# Designing a minibinder for the protease Prp

The target is the ribosomal processing cysteine protease Prp from Bacillota.

Target sequence: MIDIKVERRRKEFVITITGHAQYAEPGKDIVCSAISALFENLIQSIEELTGACIYHDQTEGWHQIYGNHAEDDAILLVESFRLGCMSIASAYPDHVQCAYMKKG

Starting binder sequence: MKEEEALKLLNKMSEKDLGMLVLFVARNLITEHGVDMTEPTEDTDLFDALVDAVGANDKKAIAKALSNIGDRFGEELMEKIGAFMEKAAQ

The predicted pose of the binder on its target:
């Protein structure tokens, strides 16, 4: 199962993605591919389209993002990411779960 | 590590180093101590204080937050944080 946790504040956010969907074999897992596409799009979009500072760490089964100095544009992208992840979790509830906490 | 020693290292660390410190602490809390960052608990309050301090670029507040995390989660975590900071401050 992929576990996605999104914590955001006014100008900061932390996103942690752990595990594997186990929907299909590695390299053929469309659920993993969908989450990976959303994740990479978020990183690139925040870096290219906003003034926020973003830091990320990726290893097998572990992906994290920390962002700060996030204005409304970066926060909108984080919310868009969360909605995409929630949609995939709805479609594949045995393979993806998403949790969200807004502070402040 | 004492708050004063932490502050000396923090003053030598870049904004990138401080951002990577947040990720390092988060990973250790999640993987070694089972902390759920989306649950409002005393454990997540301690991590939240670190995030707030880093976001404000308040080195004294960062040092305090790290000390409180070490007091809560133990000396082994504080040693890992110290080693990370020493490497970053080089």
């Amino acid at each position: 199962m992929i576990d996605i946790k999104v914590e955001r504040r006014r100008k900061e956010f932390v996103i942690t993605i752990t595990g594997h969907a186990q929907y299909a074999e590695p390299g053929k897992d469309i659920v993993c591919s969908a989450i990976s596409a959303l994740f990479e799009n978020l990183i690139q979009s925040i870096e290219e389209l906003t003034g926020a500072c973003i830091y990320h760490d990726q290893t097998e089964g572990w992906h994290q993002i920390y962002g700060n100095h996030a204005e409304d544009d970066a926060i909108l992208l984080v919310e868009s990411f969360r909605l995409g992840c929630m949609s995939i979790a709805s479609a594949y509830p045995d393979h993806v779960q998403c949790a969200y906490m807004k502070k402040g | 590590m004492k708050e004063e020693e932490a502050l000396k290292l923090l003053n030598k660390m870049s904004e990138k180093d401080l951002g990577m410190l947040v990720l390092f602490v988060a990973r250790n809390l999640i993987t070694e101590h089972g902390v759920d960052m989306t649950e409002p608990t005393e454990d997540t309050d301690l991590f939240d204080a670190l995030v707030d301090a880093v976001g404000a670029n308040d080195k004294k507040a960062i040092a305090k937050a790290l000390s409180n995390i070490g007091d809560r989660f133990g000396e082994e975590l504080m040693e890992k944080i110290g080693a990370f900071m020493e490497k970053a401050a080089q």

All structures and binding outcomes here are computational predictions, and none comes from an assay.

## Arg27→Ala

What happens when Arg27, in the binder's second helix, shrinks to alanine?

Predicted affinity is much lower, and the starting design remains the baseline. Arg27 forms a salt bridge with the target's Asp57, hydrogen-bonds to Thr59 and rests against Trp62. A methyl group probably replaces none of this, and the variant has no reliable modelled placement.

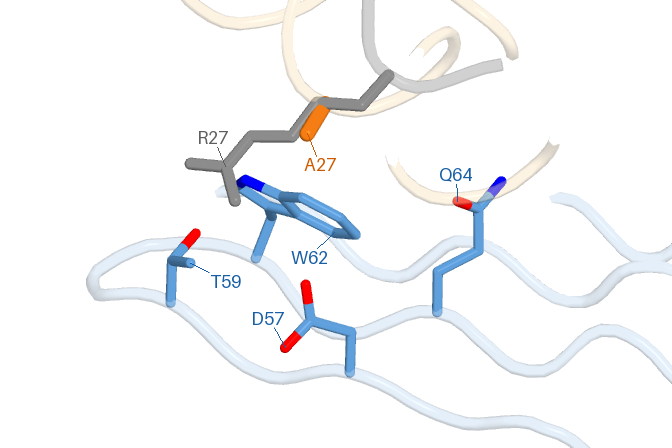
Arg27→Ala near Asp57, Thr59 and Trp62, with the old side chain gray, the new one orange and target residues blue. Dashes in these pictures mark polar contacts in a single prediction; only those that persist from model to model count as bonds in the text.

## Asp36→Thr, Asp48→Leu and Asp52→Tyr

How does the binder fare with three aspartates replaced, one in a loop and two in helix 3?

The calculation strongly disfavors the combination. In the baseline, Asp36 pairs with the target's Lys5, Asp48 with Arg9 and Lys103, and Asp52 with Arg9. Neutral replacements cannot form these salt bridges, but with the new arrangement uncertain, no single edit can be blamed.

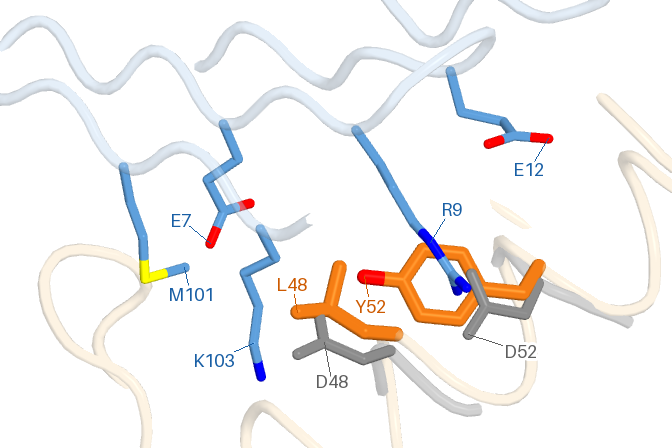
Asp48→Leu and Asp52→Tyr near the target's Glu7, Arg9, Glu12 and Lys103.

## Thr44→Val

Does it matter if a hydroxyl in the binder's helix 3 becomes a methyl?

The edit is predicted to be harmful and is dropped. Thr44 only grazes the target's Lys103, and valine grazes both Lys103 and Glu7. The binder's Asp45 even gains a salt bridge with Lys103, so the contacts do not explain the decline.

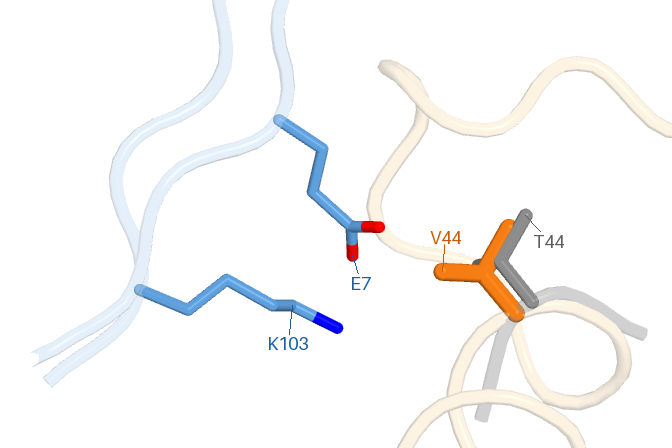
Thr44→Val beside the target's Glu7 and Lys103.

## Thr31→Glu, Asp48→Ser and Val54→Ile

What follows from one edit in the binder's helix 2 and two in helix 3?

Predicted affinity falls far below the baseline's, with no dependable docked structure. Thr31 normally lies against the target's Trp62 and Val54 against Tyr66. Adding charge or bulk beside these rings could hurt, as could losing Asp48's salt bridges; the effects cannot be separated.

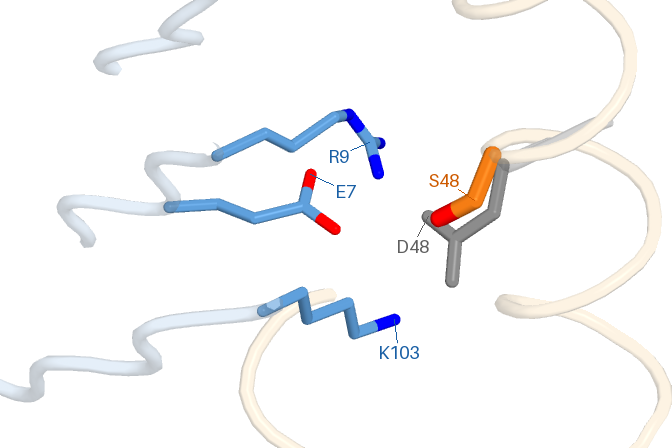
Asp48→Ser near the target's Glu7, Arg9 and Lys103.

## Leu23→Ser, Glu39→Tyr and Asp48→His

What is the effect of serine in helix 2, tyrosine in the following loop and histidine in helix 3?

Together they are predicted to be very harmful, and the binder's placement becomes unclear. Leu23 nestles among the target's Tyr55, His56, Gln64, Ile65 and Tyr66, whereas Glu39 merely brushes Met101. Lost leucine packing is a plausible cause, although Asp48's salt bridges disappear too.

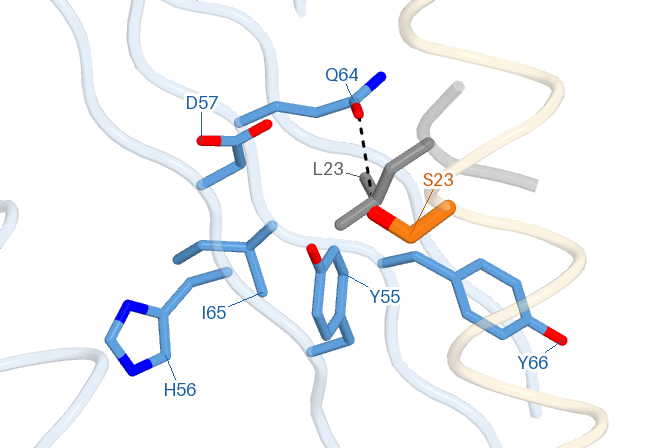
Leu23→Ser among the target's Tyr55, His56, Gln64, Ile65 and Tyr66.

## Phe47→Leu

Can leucine stand in for phenylalanine in the binder's helix 3?

The calculation strongly disfavors the swap and settles on no trustworthy complex. Phe47 makes only glancing contact with the target's Glu7 and Val14, too little to explain this. The ring may instead support the binder's own fold.

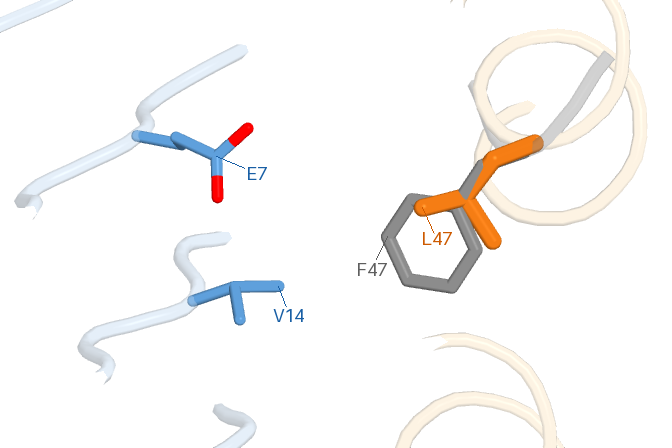
Phe47→Leu near the target's Glu7 and Val14.

## Lys16→Arg

What does exchanging one positive residue for another do in the binder's helix 2?

Predicted affinity is lower, so lysine stays. Lys16 lies against the target's Tyr55. Arginine keeps the charge and can also pack against rings, yet the variant cannot be placed reliably, and this contact offers no clear reason.

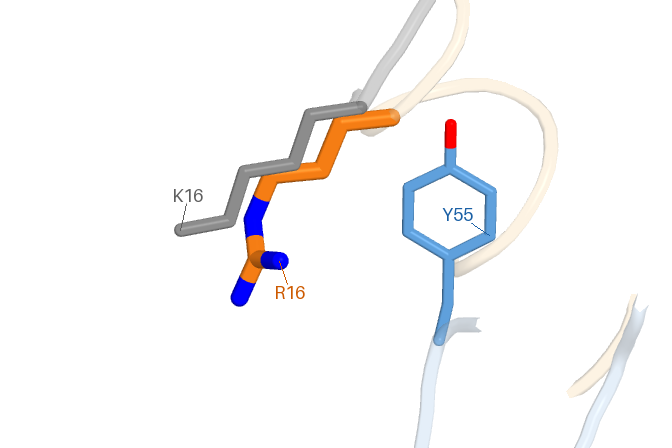
Lys16→Arg beside the target's Tyr55.

## Arg27→Glu

How does reversing the charge at binder position 27 turn out?

It is predicted to be very harmful and leaves the binding geometry unresolved. Glutamate would put a negative charge where arginine pairs with the target's Asp57. Repulsion may contribute, but the alanine result suggests that losing arginine is damaging enough.

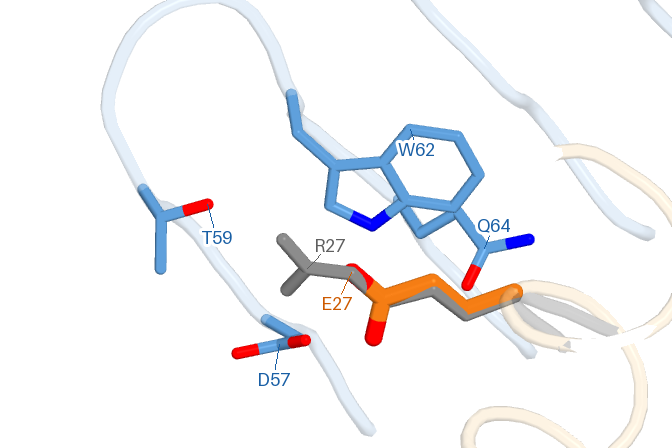
Arg27→Glu near the target's Asp57, Thr59 and Trp62.

## Asp48→Trp

What happens when tryptophan replaces Asp48 in the binder's helix 3?

Predicted affinity is much higher, and this variant becomes the baseline. Aspartate forms salt bridges with the target's Arg9 and Lys103 but also sits near the like-charged Glu7. Tryptophan instead spreads across Glu7, Arg8, Arg9, Phe13 and Val14. Broad packing on these strands, with the repulsion removed, probably outweighs the lost charge pairs.

Other binder contacts shift as well. Met37 meets the target's Glu7, Val51 moves from Arg9 to Tyr66, and Gly55 gains a backbone hydrogen bond to His69, while Lys16 loses its packing on Tyr55.

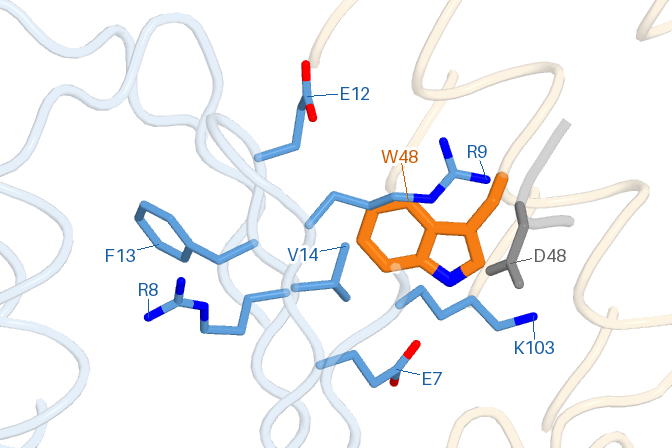
Asp48→Trp with the target's Glu7, Arg8, Arg9, Phe13, Val14 and Lys103.

## Glu15→Gln

What comes of neutralizing Glu15 in the binder's helix 2?

The edit is predicted to be harmless but brings no clear gain, so the baseline stands. Both side chains only skim the target's Tyr55, suggesting that this peripheral charge contributes little.

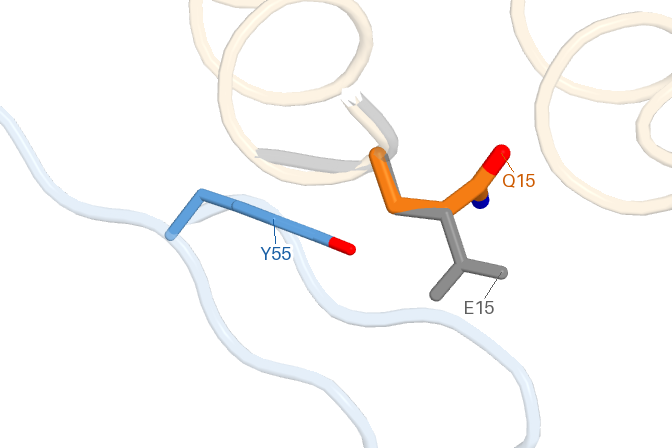
Glu15→Gln beside the target's Tyr55.

## Gly19→Phe

How does an aromatic ring fare in place of glycine in the binder's helix 2?

It is heavily disfavored by the calculation, which finds no convincing placement. Gly19 just reaches the target's Tyr55 and Tyr66. Having no side chain may let the helix approach these rings closely, whereas phenylalanine could hold it away.

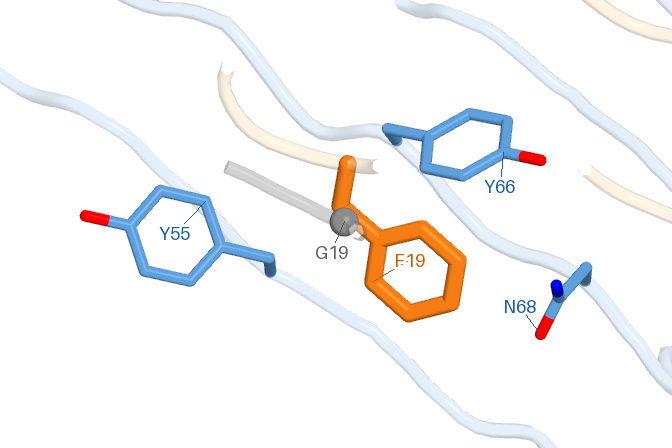
Gly19→Phe near the target's Tyr55, Tyr66 and Asn68.

## Leu23→Gln, Phe47→Tyr and Asp52→Glu

What results from two more polar side chains and a longer acid across the binder's helices 2 and 3?

Predicted affinity drops sharply, and the complex is uncertain. Glutamine puts an amide into Leu23's packing site. Tyrosine adds a hydroxyl to Phe47, which now rests on the target's Val14, and glutamate lengthens an acid near both Arg9 and Glu12. Any of these could be responsible.

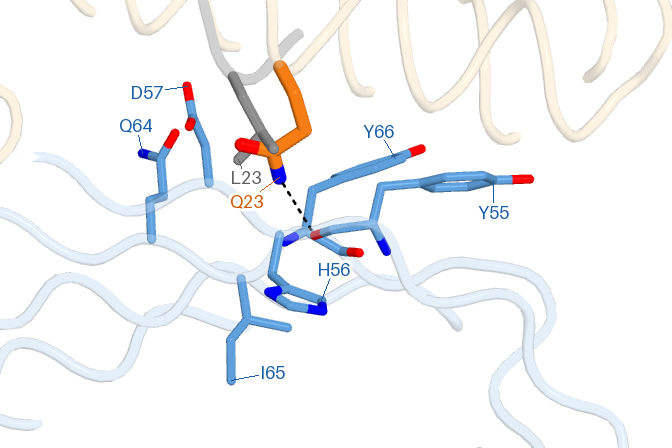
Leu23→Gln among the target's Tyr55, His56, Gln64, Ile65 and Tyr66.

## Arg27→Ile

Can a branched hydrophobic residue serve at binder position 27?

Isoleucine is predicted to be very harmful, with no well-defined complex. It might in principle pack against the target's Trp62, but cannot pair with Asp57 or hydrogen-bond to Thr59. As with alanine and glutamate, the missing arginine interactions are the likely cost.

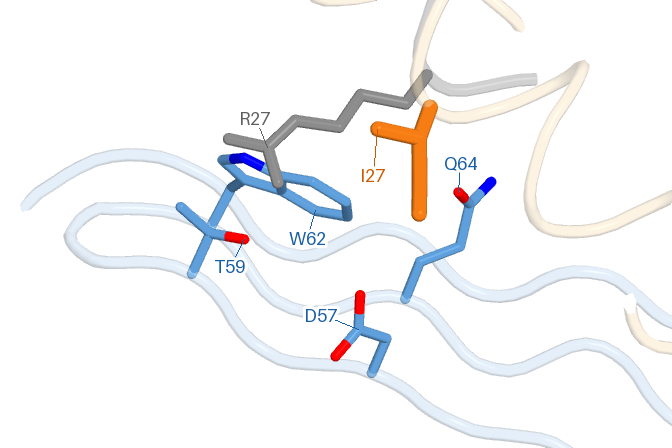
Arg27→Ile near the target's Asp57, Thr59 and Trp62.

## Leu23→Tyr, Arg27→Lys and Val54→Ala

What if the binder's Leu23 grows, Val54 shrinks and position 27 takes a different positive residue?

The calculation strongly disfavors this set and cannot position it with confidence. Tyrosine may crowd the leucine site, lysine lacks arginine's flat hydrogen-bonding group, and alanine offers less surface to the target's Tyr66. Whether lysine alone would suffice remains open.

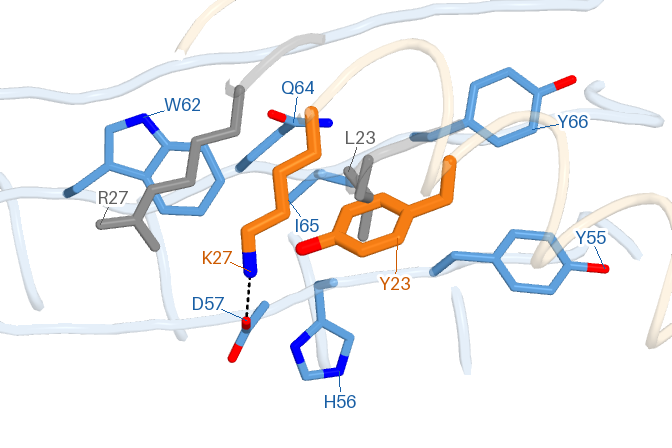
Leu23→Tyr and Arg27→Lys near the target's Tyr55, Asp57, Trp62 and Tyr66.

## Trp48→Gln

How does glutamine compare with tryptophan at binder position 48?

Predicted affinity is far lower, and tryptophan is kept. No reliable structure emerges, but glutamine is unlikely to match the ring's coverage from the target's Glu7 to Val14. Since it too is neutral, tryptophan's advantage seems to involve more than removing aspartate's charge.

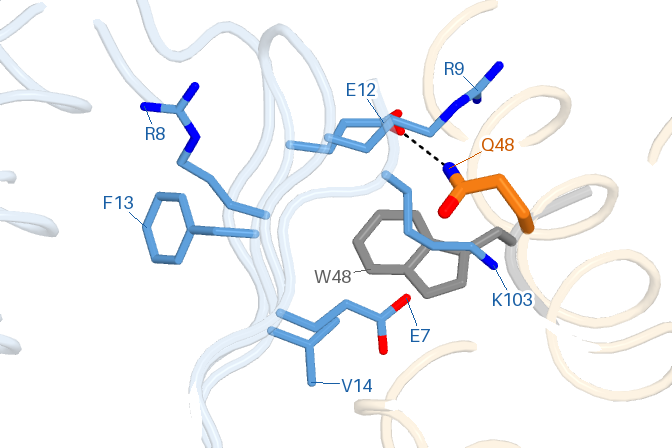
Trp48→Gln near the target's Glu7, Arg9, Phe13 and Val14.

## Asp52→Tyr

What does tyrosine at position 52 of the binder's helix 3 do as a single edit?

It is predicted to be helpful and joins the baseline. Asp52 pairs with the target's Arg9 but lies near the negative Glu12. Tyrosine removes that like-charge encounter and packs against Arg9 and the loop residue Arg10, whose flat, charged ends generally suit aromatic rings. The binder's Asp45 now forms a salt bridge with Arg9, perhaps compensating.

This edit also appeared in a strongly disfavored triple variant before Trp48 was present, so a combination's result need not describe each member.

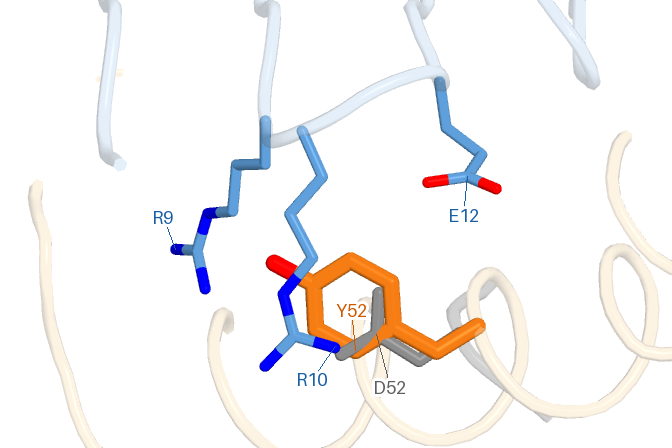
Asp52→Tyr with the target's Arg9, Arg10 and Glu12.

## Met20→Gln, Pro40→Glu and Gly55→Ala

How do edits in the binder's helix 2, the connecting loop and helix 3 work together?

The calculation favors them, and all three are carried forward. Met20 only brushes the target's Tyr55, His56 and Asp57, while glutamine hydrogen-bonds to the His56 backbone. Glu40 retains proline's contact with Met101 and adds a salt bridge with Lys103. Ala55 keeps the backbone hydrogen bond to His69 and adds packing on Glu12.

Elsewhere, the binder's Leu23 reaches the target's Asp57, Asp45 loses its salt bridge with Lys103, and Trp48 loses contact with Arg8. Each edit plausibly contributes, but none is isolated.

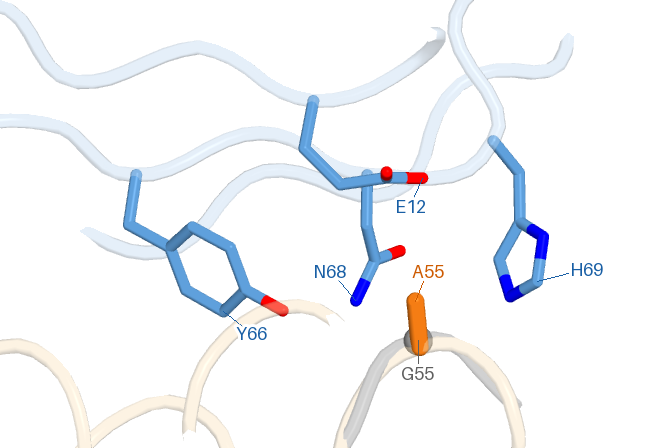
Gly55→Ala near the target's Glu12, Tyr66, Asn68 and His69.

## Ala55→Leu

What is the effect of enlarging the binder's Ala55?

The edit is predicted to be very harmful, so alanine stays. Alanine fits against the target's Glu12 while its backbone bonds to His69. Leucine may be too bulky for that close approach, though its modelled placement is too uncertain to confirm this.

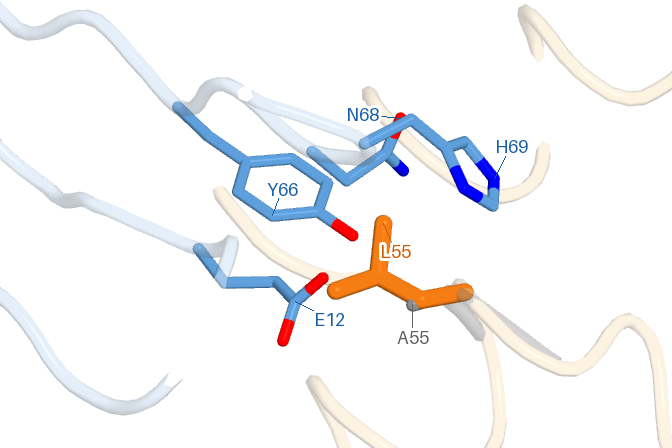
Ala55→Leu near the target's Glu12, Tyr66, Asn68 and His69.

## Gly19→Ala

What does a single methyl group do at binder position 19?

Predicted affinity is lower, and glycine is retained. Alanine packs on the target's Tyr55 and Tyr66, which glycine only grazes, and the binder's Lys16 regains Tyr55. However, the binder's Val54 loses its packing on Tyr66. Taken with the larger penalty for phenylalanine, this suggests that added bulk disturbs the fit despite creating local contacts.

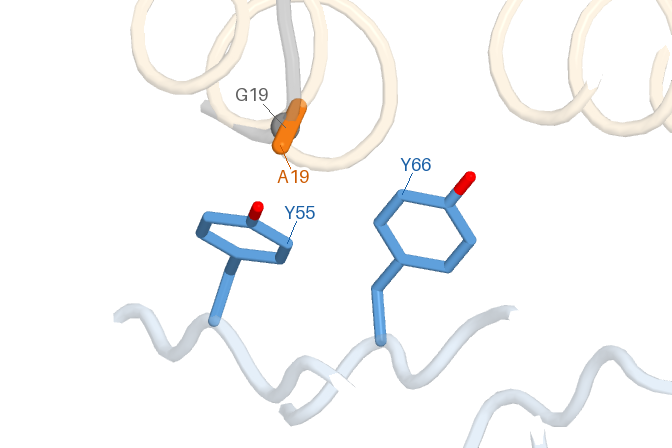
Gly19→Ala beside the target's Tyr55 and Tyr66.

## The resulting design

The best design carries Met20→Gln, Pro40→Glu, Asp48→Trp, Asp52→Tyr and Gly55→Ala. Its predicted affinity is much higher than the starting binder's, and its interface is modelled with confidence.

Final binder sequence: MKEEEALKLLNKMSEKDLGQLVLFVARNLITEHGVDMTEETEDTDLFWALVYAVAANDKKAIAKALSNIGDRFGEELMEKIGAFMEKAAQ

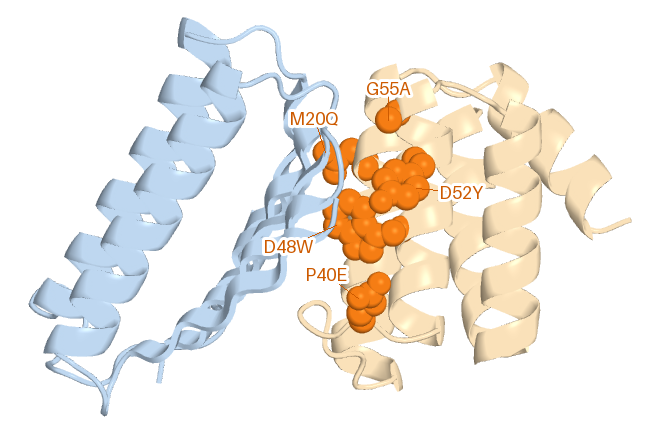
The final complex, with the target pale blue, the binder pale orange and side chains that differ from the start as orange spheres.

## What Prp wants from a binder

On helix 2, the predictions favor arginine at position 27, engaging the target's Asp57, Thr59 and Trp62, and glycine at 19 beside Tyr55 and Tyr66. The binder's Leu23 packs broadly and appears worth keeping, although it was only changed in combinations.

On helix 3, they favor tryptophan at 48 across the target's strands and tyrosine at 52 against Arg9 and Arg10. Both outperform aspartates that form salt bridges but also lie near target glutamates. The binder's Gln20, Glu40 and Ala55 are favored as a group, adding a hydrogen bond, a salt bridge and compact packing.

The calculations argue against any side chain tried at binder position 19, a bulky one at 55, and losing Arg27 or Trp48. Even conservative replacements of Lys16, Thr44 and Phe47 are disfavored, so sparse contact with the target does not mean a position is free to change.